The target is an S1 motif domain-containing protein from a Thorarchaeota archaeon.

Target sequence: MNKTLSGRIASHTLGRFGGKDIRYGFIGLELPSGEHVRAKVDKYTESETFQIGEQVEVDVETLGDTDIWVARKIRKLH

Starting antibody Fv, with heavy (HC) and light (LC) chains each numbered sequentially: VH: QVQLVQSGPEVKKPGTSMKISCKASGFTFKGYEFQWVRQARGQRLEWIGWIDIYDGLTNYAQKFQERVTITRDMSTSTAYMELSSLRSEDTAVYYCAATSMTPIPREYWGQGTLVTVSS VL: DIQMTQSPSSLSASVGDRVTITCRASQSVSSDLNWYQQKPGRAPKLLIYAASFLLSGVPSRFSGSGSGTDFTLTISSLQPEDFATYYCQQIHKMPWTFGQGTKLEIK

A model of the two together, with the target as the first chain:
Amino acid sequence: MNKTLSGRIASHTLGRFGGKDIRYGFIGLELPSGEHVRAKVDKYTESETFQIGEQVEVDVETLGDTDIWVARKIRKLH
Amino acid sequence: QVQLVQSGPEVKKPGTSMKISCKASGFTFKGYEFQWVRQARGQRLEWIGWIDIYDGLTNYAQKFQERVTITRDMSTSTAYMELSSLRSEDTAVYYCAATSMTPIPREYWGQGTLVTVSS
Amino acid sequence: DIQMTQSPSSLSASVGDRVTITCRASQSVSSDLNWYQQKPGRAPKLLIYAASFLLSGVPSRFSGSGSGTDFTLTISSLQPEDFATYYCQQIHKMPWTFGQGTKLEIK
Repeated sequence: MNKTLSGRIASHTLGRFGGKDIRYGFIGLELPSGEHVRAKVDKYTESETFQIGEQVEVDVETLGDTDIWVARKIRKLH
Repeated sequence: QVQLVQSGPEVKKPGTSMKISCKASGFTFKGYEFQWVRQARGQRLEWIGWIDIYDGLTNYAQKFQERVTITRDMSTSTAYMELSSLRSEDTAVYYCAATSMTPIPREYWGQGTLVTVSS
Repeated sequence: DIQMTQSPSSLSASVGDRVTITCRASQSVSSDLNWYQQKPGRAPKLLIYAASFLLSGVPSRFSGSGSGTDFTLTISSLQPEDFATYYCQQIHKMPWTFGQGTKLEIK
């Protein structure tokens, strides 16, 4: 599945592991509907921002045969 | 039926190690992240560490960093937590918990494993 | 580590009462705050994630609010089965620390 979400960054659980080169975590988005969804962030995620409160578009895809949403691009809305 | 079943209670001497299993059934194991949490009698919940089942990445609380190892076995859908150099202060009920890495989480807890460390 | 402080440590209330429990973080955790219910001899049960979103099957009398450092769990009309200890947990930054708990006793 591939789709683009729009929303406000409401939360993130970001960390450093191993050689400190690995981004891990989730970005939490508050959608216009009021729903809160999260997408996994990994080393392939291209992001303009992770700042809480920022309005963004996020391109997501499913990870393999799981129901995990992975953020591929995170873009600021202007 | 979703279930996390932990290994049975253990009685250990100080200085030894213990290893608890947490077997998952009824959900896709690799779609989950696991945390390990302990609770001494009458005390708060204490986070020990975590593992992402998909890629095997781990993180441990600094207090446990030198003594804990968290692993998973994909073929048996089982997570493990091993704690070495046991002390009497490690006496507690140990829990595993699995949280789906889906956009809206679902979370399940094992039944707990009592580990008693005494001389 | 981010420290989580709950208030009160214990309280007694009657069936039908409105109950409020607070949780304060030592630094901002954004909305990365879980609430758990734990009954004696049982594993904790996740009630609320992302500060204010109820998990499926959790009664609507439970609600959560807050962001940043100050968070509240509210039970709008206390029921006999709500006798338990309640914990907050931040999941903003590992280690994912818990509050000390609030024991709710039914009068």

All structures and binding outcomes here are computed predictions, not measurements.

The first design is HC T102→R / LC F53→N. HC T102, in CDR-H3, rests against target D67 and hydrogen-bonds through its backbone to target R38, while LC F53, in CDR-L2, lies against target E35 and H36. The variant is predicted to be a far worse binder than the starting antibody. The model cannot place it reliably, so there are no new contacts to read. A bulky cation near R38 or the lost aromatic ring could be responsible.

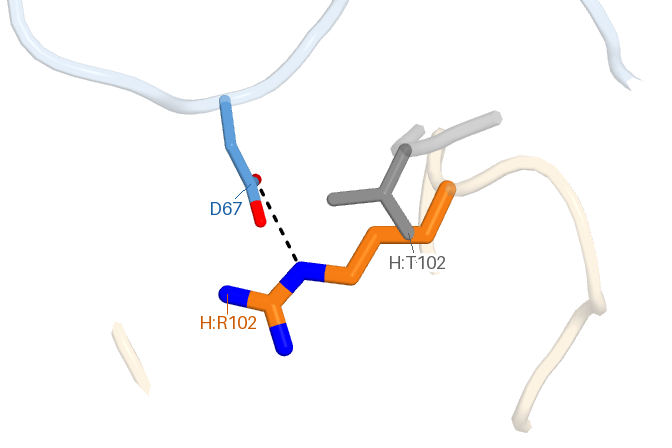
HC T102→R near target D67, with the old side chain in gray, the new one in orange and the target in blue. Each close-up shows one of several predicted models, with close polar atoms joined by dashes; the discussion ignores those that don't recur across predictions.

The starting antibody next receives LC D32→N / LC S52→R. In CDR-L1, D32 hydrogen-bonds to target S11 and the backbone of target H12. In CDR-L2, S52 has no lasting contact. The pair is predicted to enhance affinity and becomes the running best.

LC N32 keeps the H12 bond and trades S11 for contact with target T13, while LC R52 forms a salt bridge with target E30. LC Y49 also engages target H36, although HC E33 loses its bridge to target R38. Arginine's reach to an unused acid is a plausible source of the gain, but neither mutation is tested alone.

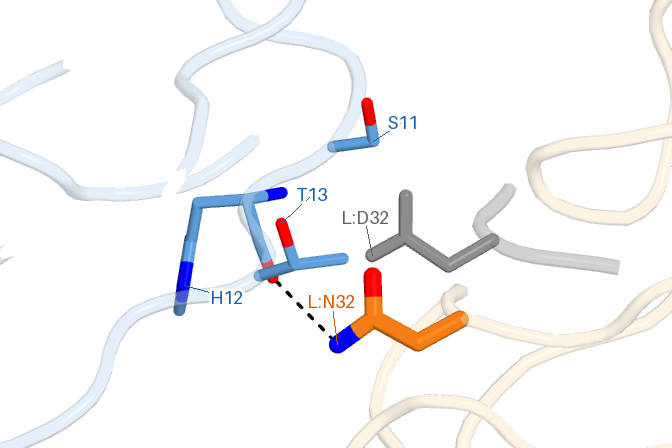
LC D32→N beside target S11, H12 and T13.

Building on that pair, HC E33→I / HC I104→H changes two lightly engaged residues. E33, in CDR-H1, grazes target F26, and I104, in CDR-H3, skims target E35, H36 and V37. The variant shows reduced predicted binding and is dropped. HC I33 now sits against F26, and HC H104 hydrogen-bonds to E35 and the H36 backbone, so the contacts do not explain the decline.

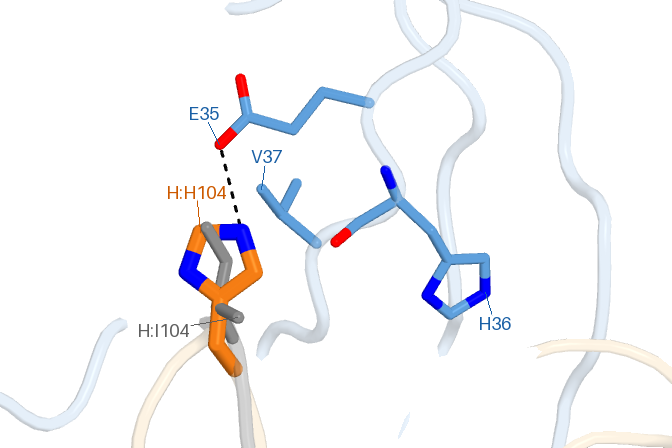
HC I104→H alongside target E35, H36 and V37.

HC S100→R / HC P103→Y alters CDR-H3, where both old residues make backbone hydrogen bonds to target R38. P103 also nestles against target V37 and W69. When these mutations are modeled, the complex is greatly destabilized, and no dependable arrangement emerges. Tyrosine may be too large for the proline's niche, or the new arginine may disrupt the loop's approach to R38.

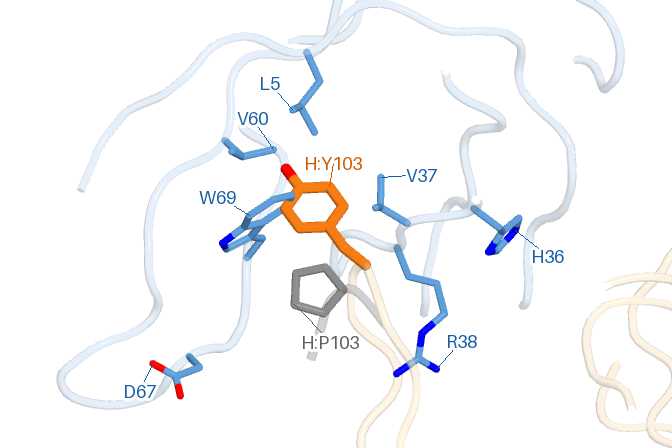
HC P103→Y overlaid on the earlier design's pose, near target V37, R38 and W69.

HC S100→D changes the serine alone, whose contact is that backbone bond to target R38. Its predicted effect is to reduce binding sharply relative to the running best. The aspartate keeps the bond and adds a salt bridge to R38, so the contacts give no reason for the loss. Perhaps this position needs a small neutral residue, which would also fit the arginine result.

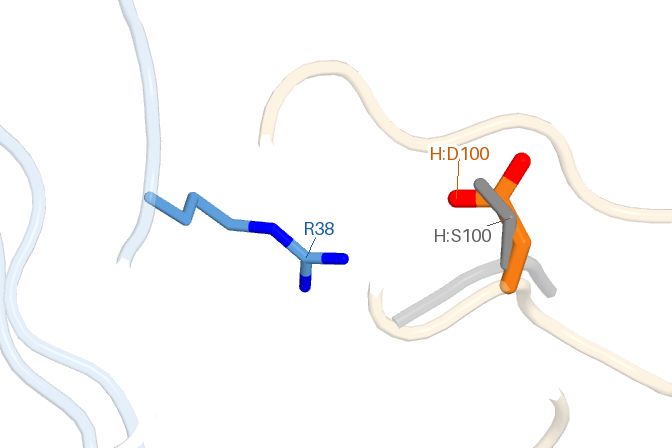
HC S100→D next to target R38.

Further along CDR-H3, HC P105→I replaces a proline that leans on target R38. After this mutation, the antibody is expected to bind tighter, and it becomes the running best. Isoleucine still contacts R38, and HC E33 regains its salt bridge there, while HC T102 loses its backbone bond to it. The gain belongs to this single mutation, possibly because isoleucine fits the arginine's aliphatic stem better or lets the loop relax.

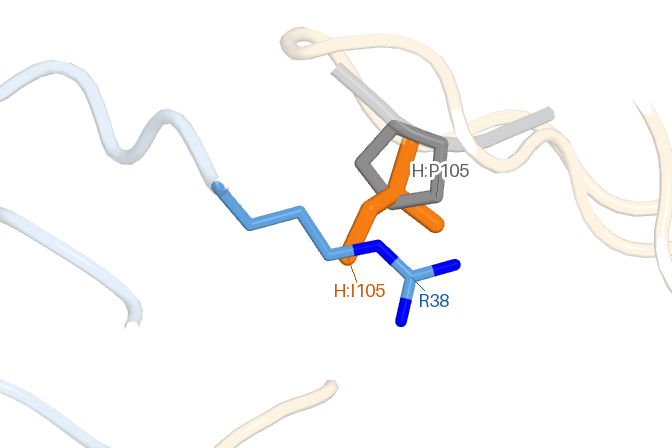
HC P105→I against target R38.

With that isoleucine in place comes HC G31→S / LC I91→E. HC G31, in CDR-H1, only brushes target I68, and LC I91, in CDR-L3, is similarly marginal at target T13. This design is predicted to be a better binder than the running best, and both mutations are carried forward.

HC S31 hydrogen-bonds to target D67 and rests on I68, while LC E91 remains peripheral. HC E33 now pairs with target R16, LC M94 makes a backbone bond to R16, and LC K93 meets target G18, though LC N32 lets go of T13. The serine hydroxyl and a firmer hold on the R16 loop may both help, but the credit cannot be divided.

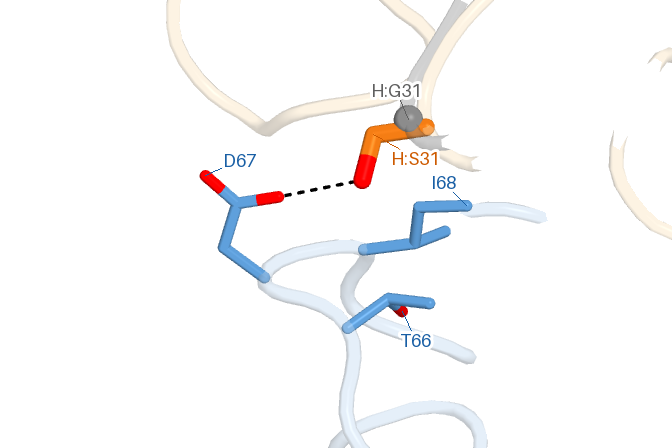
HC G31→S near target T66, D67 and I68.

HC S31→Y / LC Y49→V replaces that serine at target D67 and I68, along with a framework tyrosine that stacks against and hydrogen-bonds to target H36. The combination is predicted to lower affinity and is set aside. HC Y31 lies against target T66 and D67 without the hydrogen bond, and LC V49 hardly reaches H36. Contacts with target R16 and F17 also thin out. Losing polar anchors on both chains probably outweighs the added bulk.

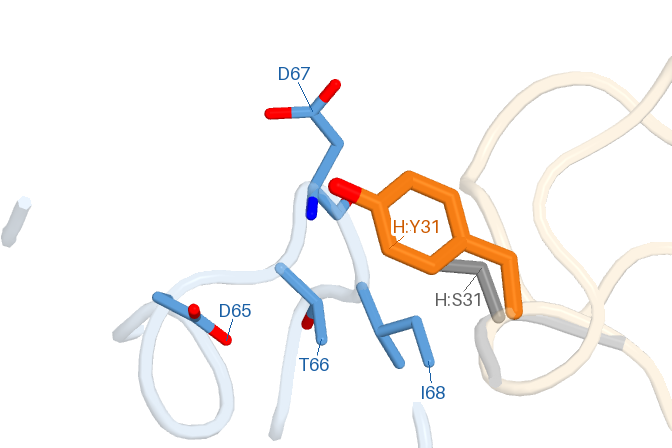
HC S31→Y beside target D65, T66, D67 and I68.

In CDR-H2, HC N59→K changes a residue that lies against target F17. The variant shows about the same predicted binding, so the running best stays. Lysine still meets F17, although LC M94 loses some contact with target R16. The ring seems to need a neighboring surface more than a particular polar group.

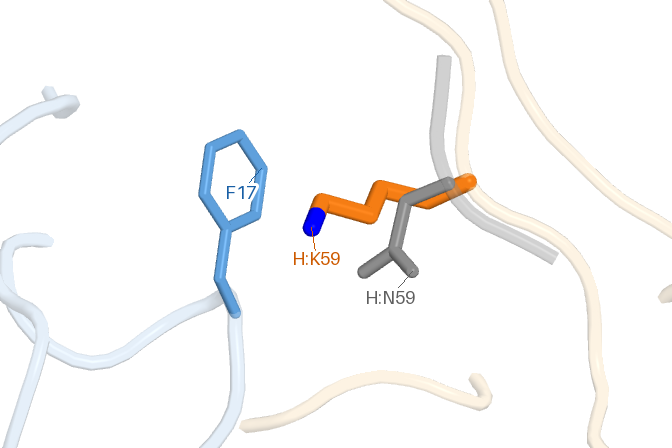
HC N59→K next to target F17.

HC N59→H / LC S31→A varies the same F17 neighbor and a CDR-L1 serine that hydrogen-bonds to the backbone of target A10. In the model, the complex is essentially unaffected, and neither mutation is kept. Histidine maintains the F17 contact, while alanine sits only loosely by target A10, S11 and I52. The serine's bond appears dispensable, unless the histidine offsets its loss.

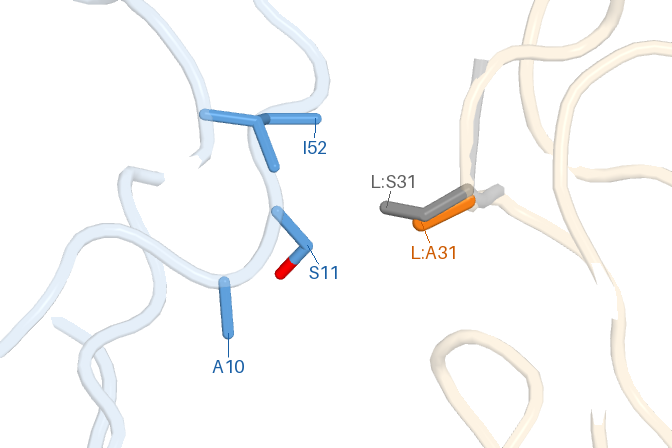
LC S31→A near target A10, S11 and I52.

In HC Y54→N / HC T99→Q, the CDR-H2 tyrosine covers target L63 and T66, and the CDR-H3 threonine has only a glancing contact with target R38. The predicted effect is weaker binding than the running best. HC Q99 gains a hydrogen bond to R38, but HC N54 scarcely reaches L63, and contacts with target R16 and G18 fall away. The new bond probably cannot repay these losses, which include the ring's cover over a hydrophobic patch.

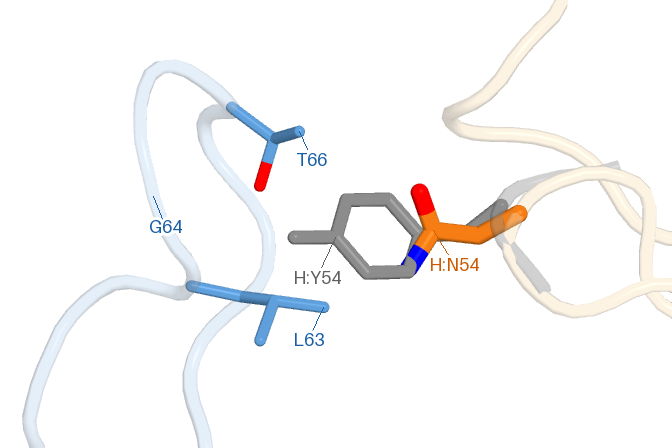
HC Y54→N by target L63, G64 and T66.

HC M101→L / LC K93→G changes a CDR-H3 methionine tucked against target F26 and I68, and a CDR-L3 lysine touching target G18. After these mutations, the antibody is expected to bind more loosely. Leucine keeps both hydrophobic partners, but glycine makes no stable contact, and HC W50, D52 and L57 all disengage from target Y24. The branched leucine may shift the HC, or glycine may loosen CDR-L3.

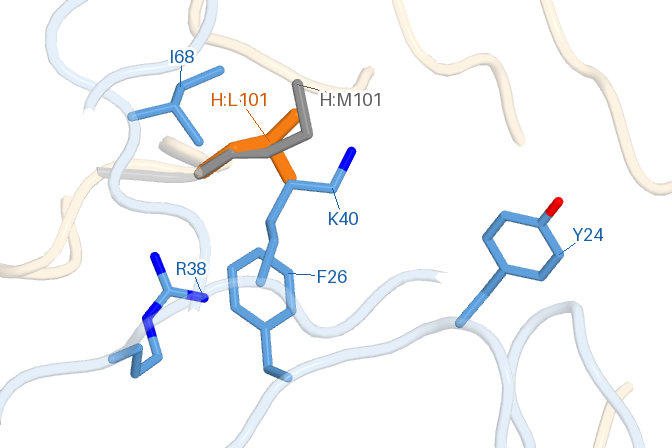
HC M101→L among target Y24, F26, R38, K40 and I68.

Another design is HC T102→D / LC R52→N. The threonine rests on target D67, and the arginine bridges to target E30 while sitting near the like-charged target R8. This is predicted to be a far worse binder than the running best, with no trustworthy model of the complex. Placing an acid beside D67 and removing the E30 partner could each hurt. Since the earlier arginine at HC 102 also accompanied a large drop, that site may prefer a compact neutral residue, though neither design isolates it.

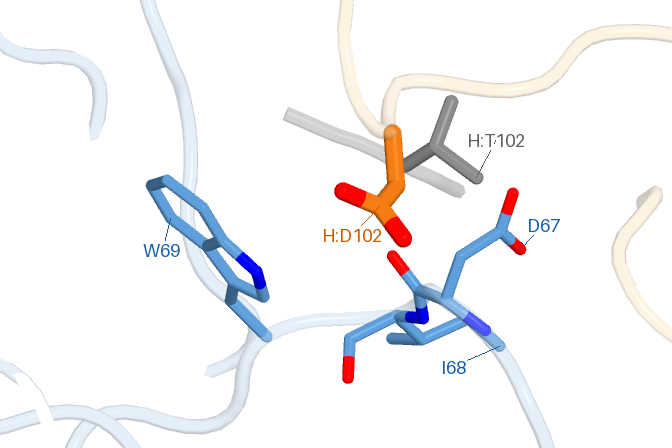
HC T102→D overlaid on the earlier design's pose, near target D67, I68 and W69.

LC N32→H replaces the asparagine that hydrogen-bonds to the backbone of target H12. The mutation is predicted to reduce affinity and is not kept. Histidine preserves the bond and adds contact with target S11 and H12, but LC K93 leaves target G18 and LC M94 loses its backbone bond to target R16. The larger ring may push neighboring CDR-L3 off that loop.

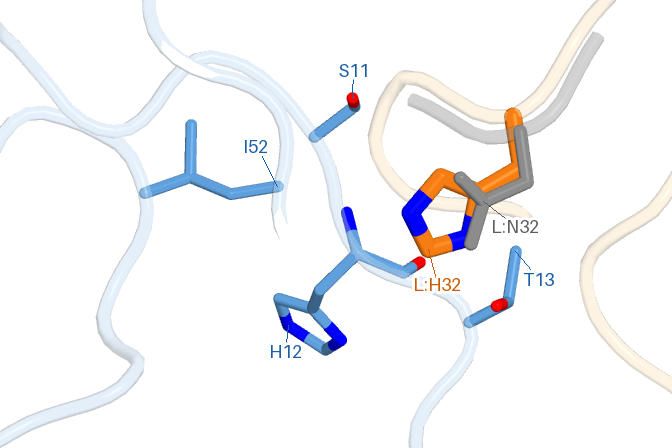
LC N32→H beside target S11, H12, T13 and I52.

HC E33→L / LC N32→D removes the glutamate paired with target R16 and restores the original aspartate in place of the asparagine bonded to target H12. The variant shows poorer predicted binding than the running best. HC L33 settles against target Y24, and LC D32 touches H12 without the hydrogen bond. Contacts with target A10, F17 and G18 are lost too. Hydrophobic packing may be a poor substitute for the acid at HC 33, though the aspartate could share the blame.

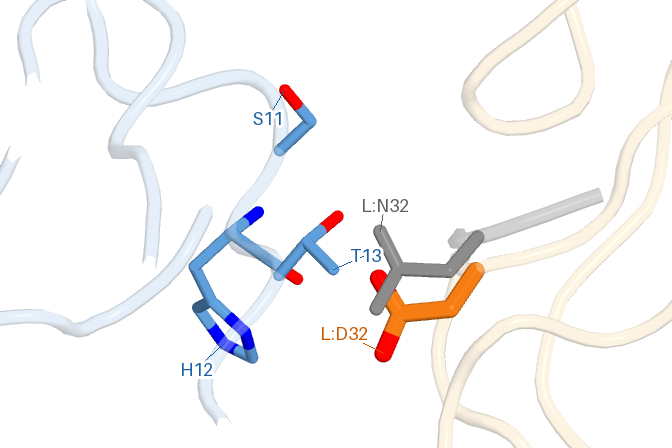
LC N32→D near target S11, H12 and T13.

The best design overall carries HC G31→S / HC P105→I / LC D32→N / LC S52→R / LC I91→E. It has a confidently modeled interface and is predicted to bind far better than the starting antibody.

Final sequence: VH: QVQLVQSGPEVKKPGTSMKISCKASGFTFKSYEFQWVRQARGQRLEWIGWIDIYDGLTNYAQKFQERVTITRDMSTSTAYMELSSLRSEDTAVYYCAATSMTPIIREYWGQGTLVTVSS VL: DIQMTQSPSSLSASVGDRVTITCRASQSVSSNLNWYQQKPGRAPKLLIYAARFLLSGVPSRFSGSGSGTDFTLTISSLQPEDFATYYCQQEHKMPWTFGQGTKLEIK

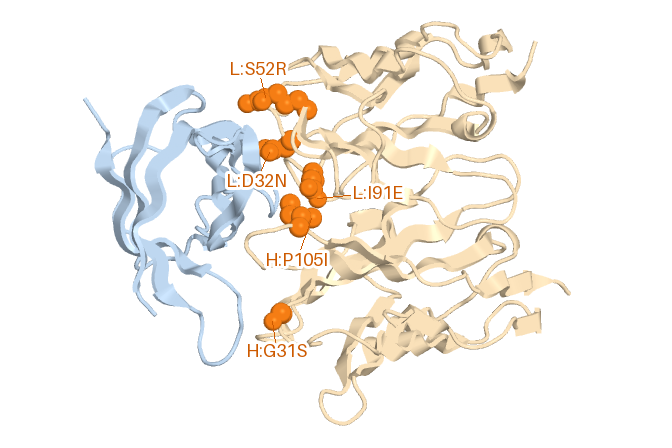
The final complex, with the target in pale blue, the antibody in pale orange and the mutated side chains as orange spheres.

The predictions favor a CDR-H3 that grips target R38 through its backbone, with small neutral residues at HC 100 and 102, proline at HC 103 against target V37 and W69, and isoleucine at HC 105. Around it, the favored design keeps HC M101 on target F26 and I68, HC W50 and L57 on target F17 and Y24, HC Y54 on target L63 and T66, and LC Y49 and F53 on target H36.

Its polar anchors are HC S31 for target D67 and LC N32 for the target H12 backbone. Its charges pair HC K30, E33 and D52 with target D65, R16 and K40, respectively, and LC R52 with target E30. HC 59 tolerates some variety. Many of these preferences rest on paired mutations or untested residues.

The predictions argue against charge at HC 100 or 102, extra bulk at LC 32, trading away the aromatic contacts, and loosening the hold on the target's R16 to G18 loop. An added hydrogen bond or salt bridge is not enough by itself to improve predicted binding.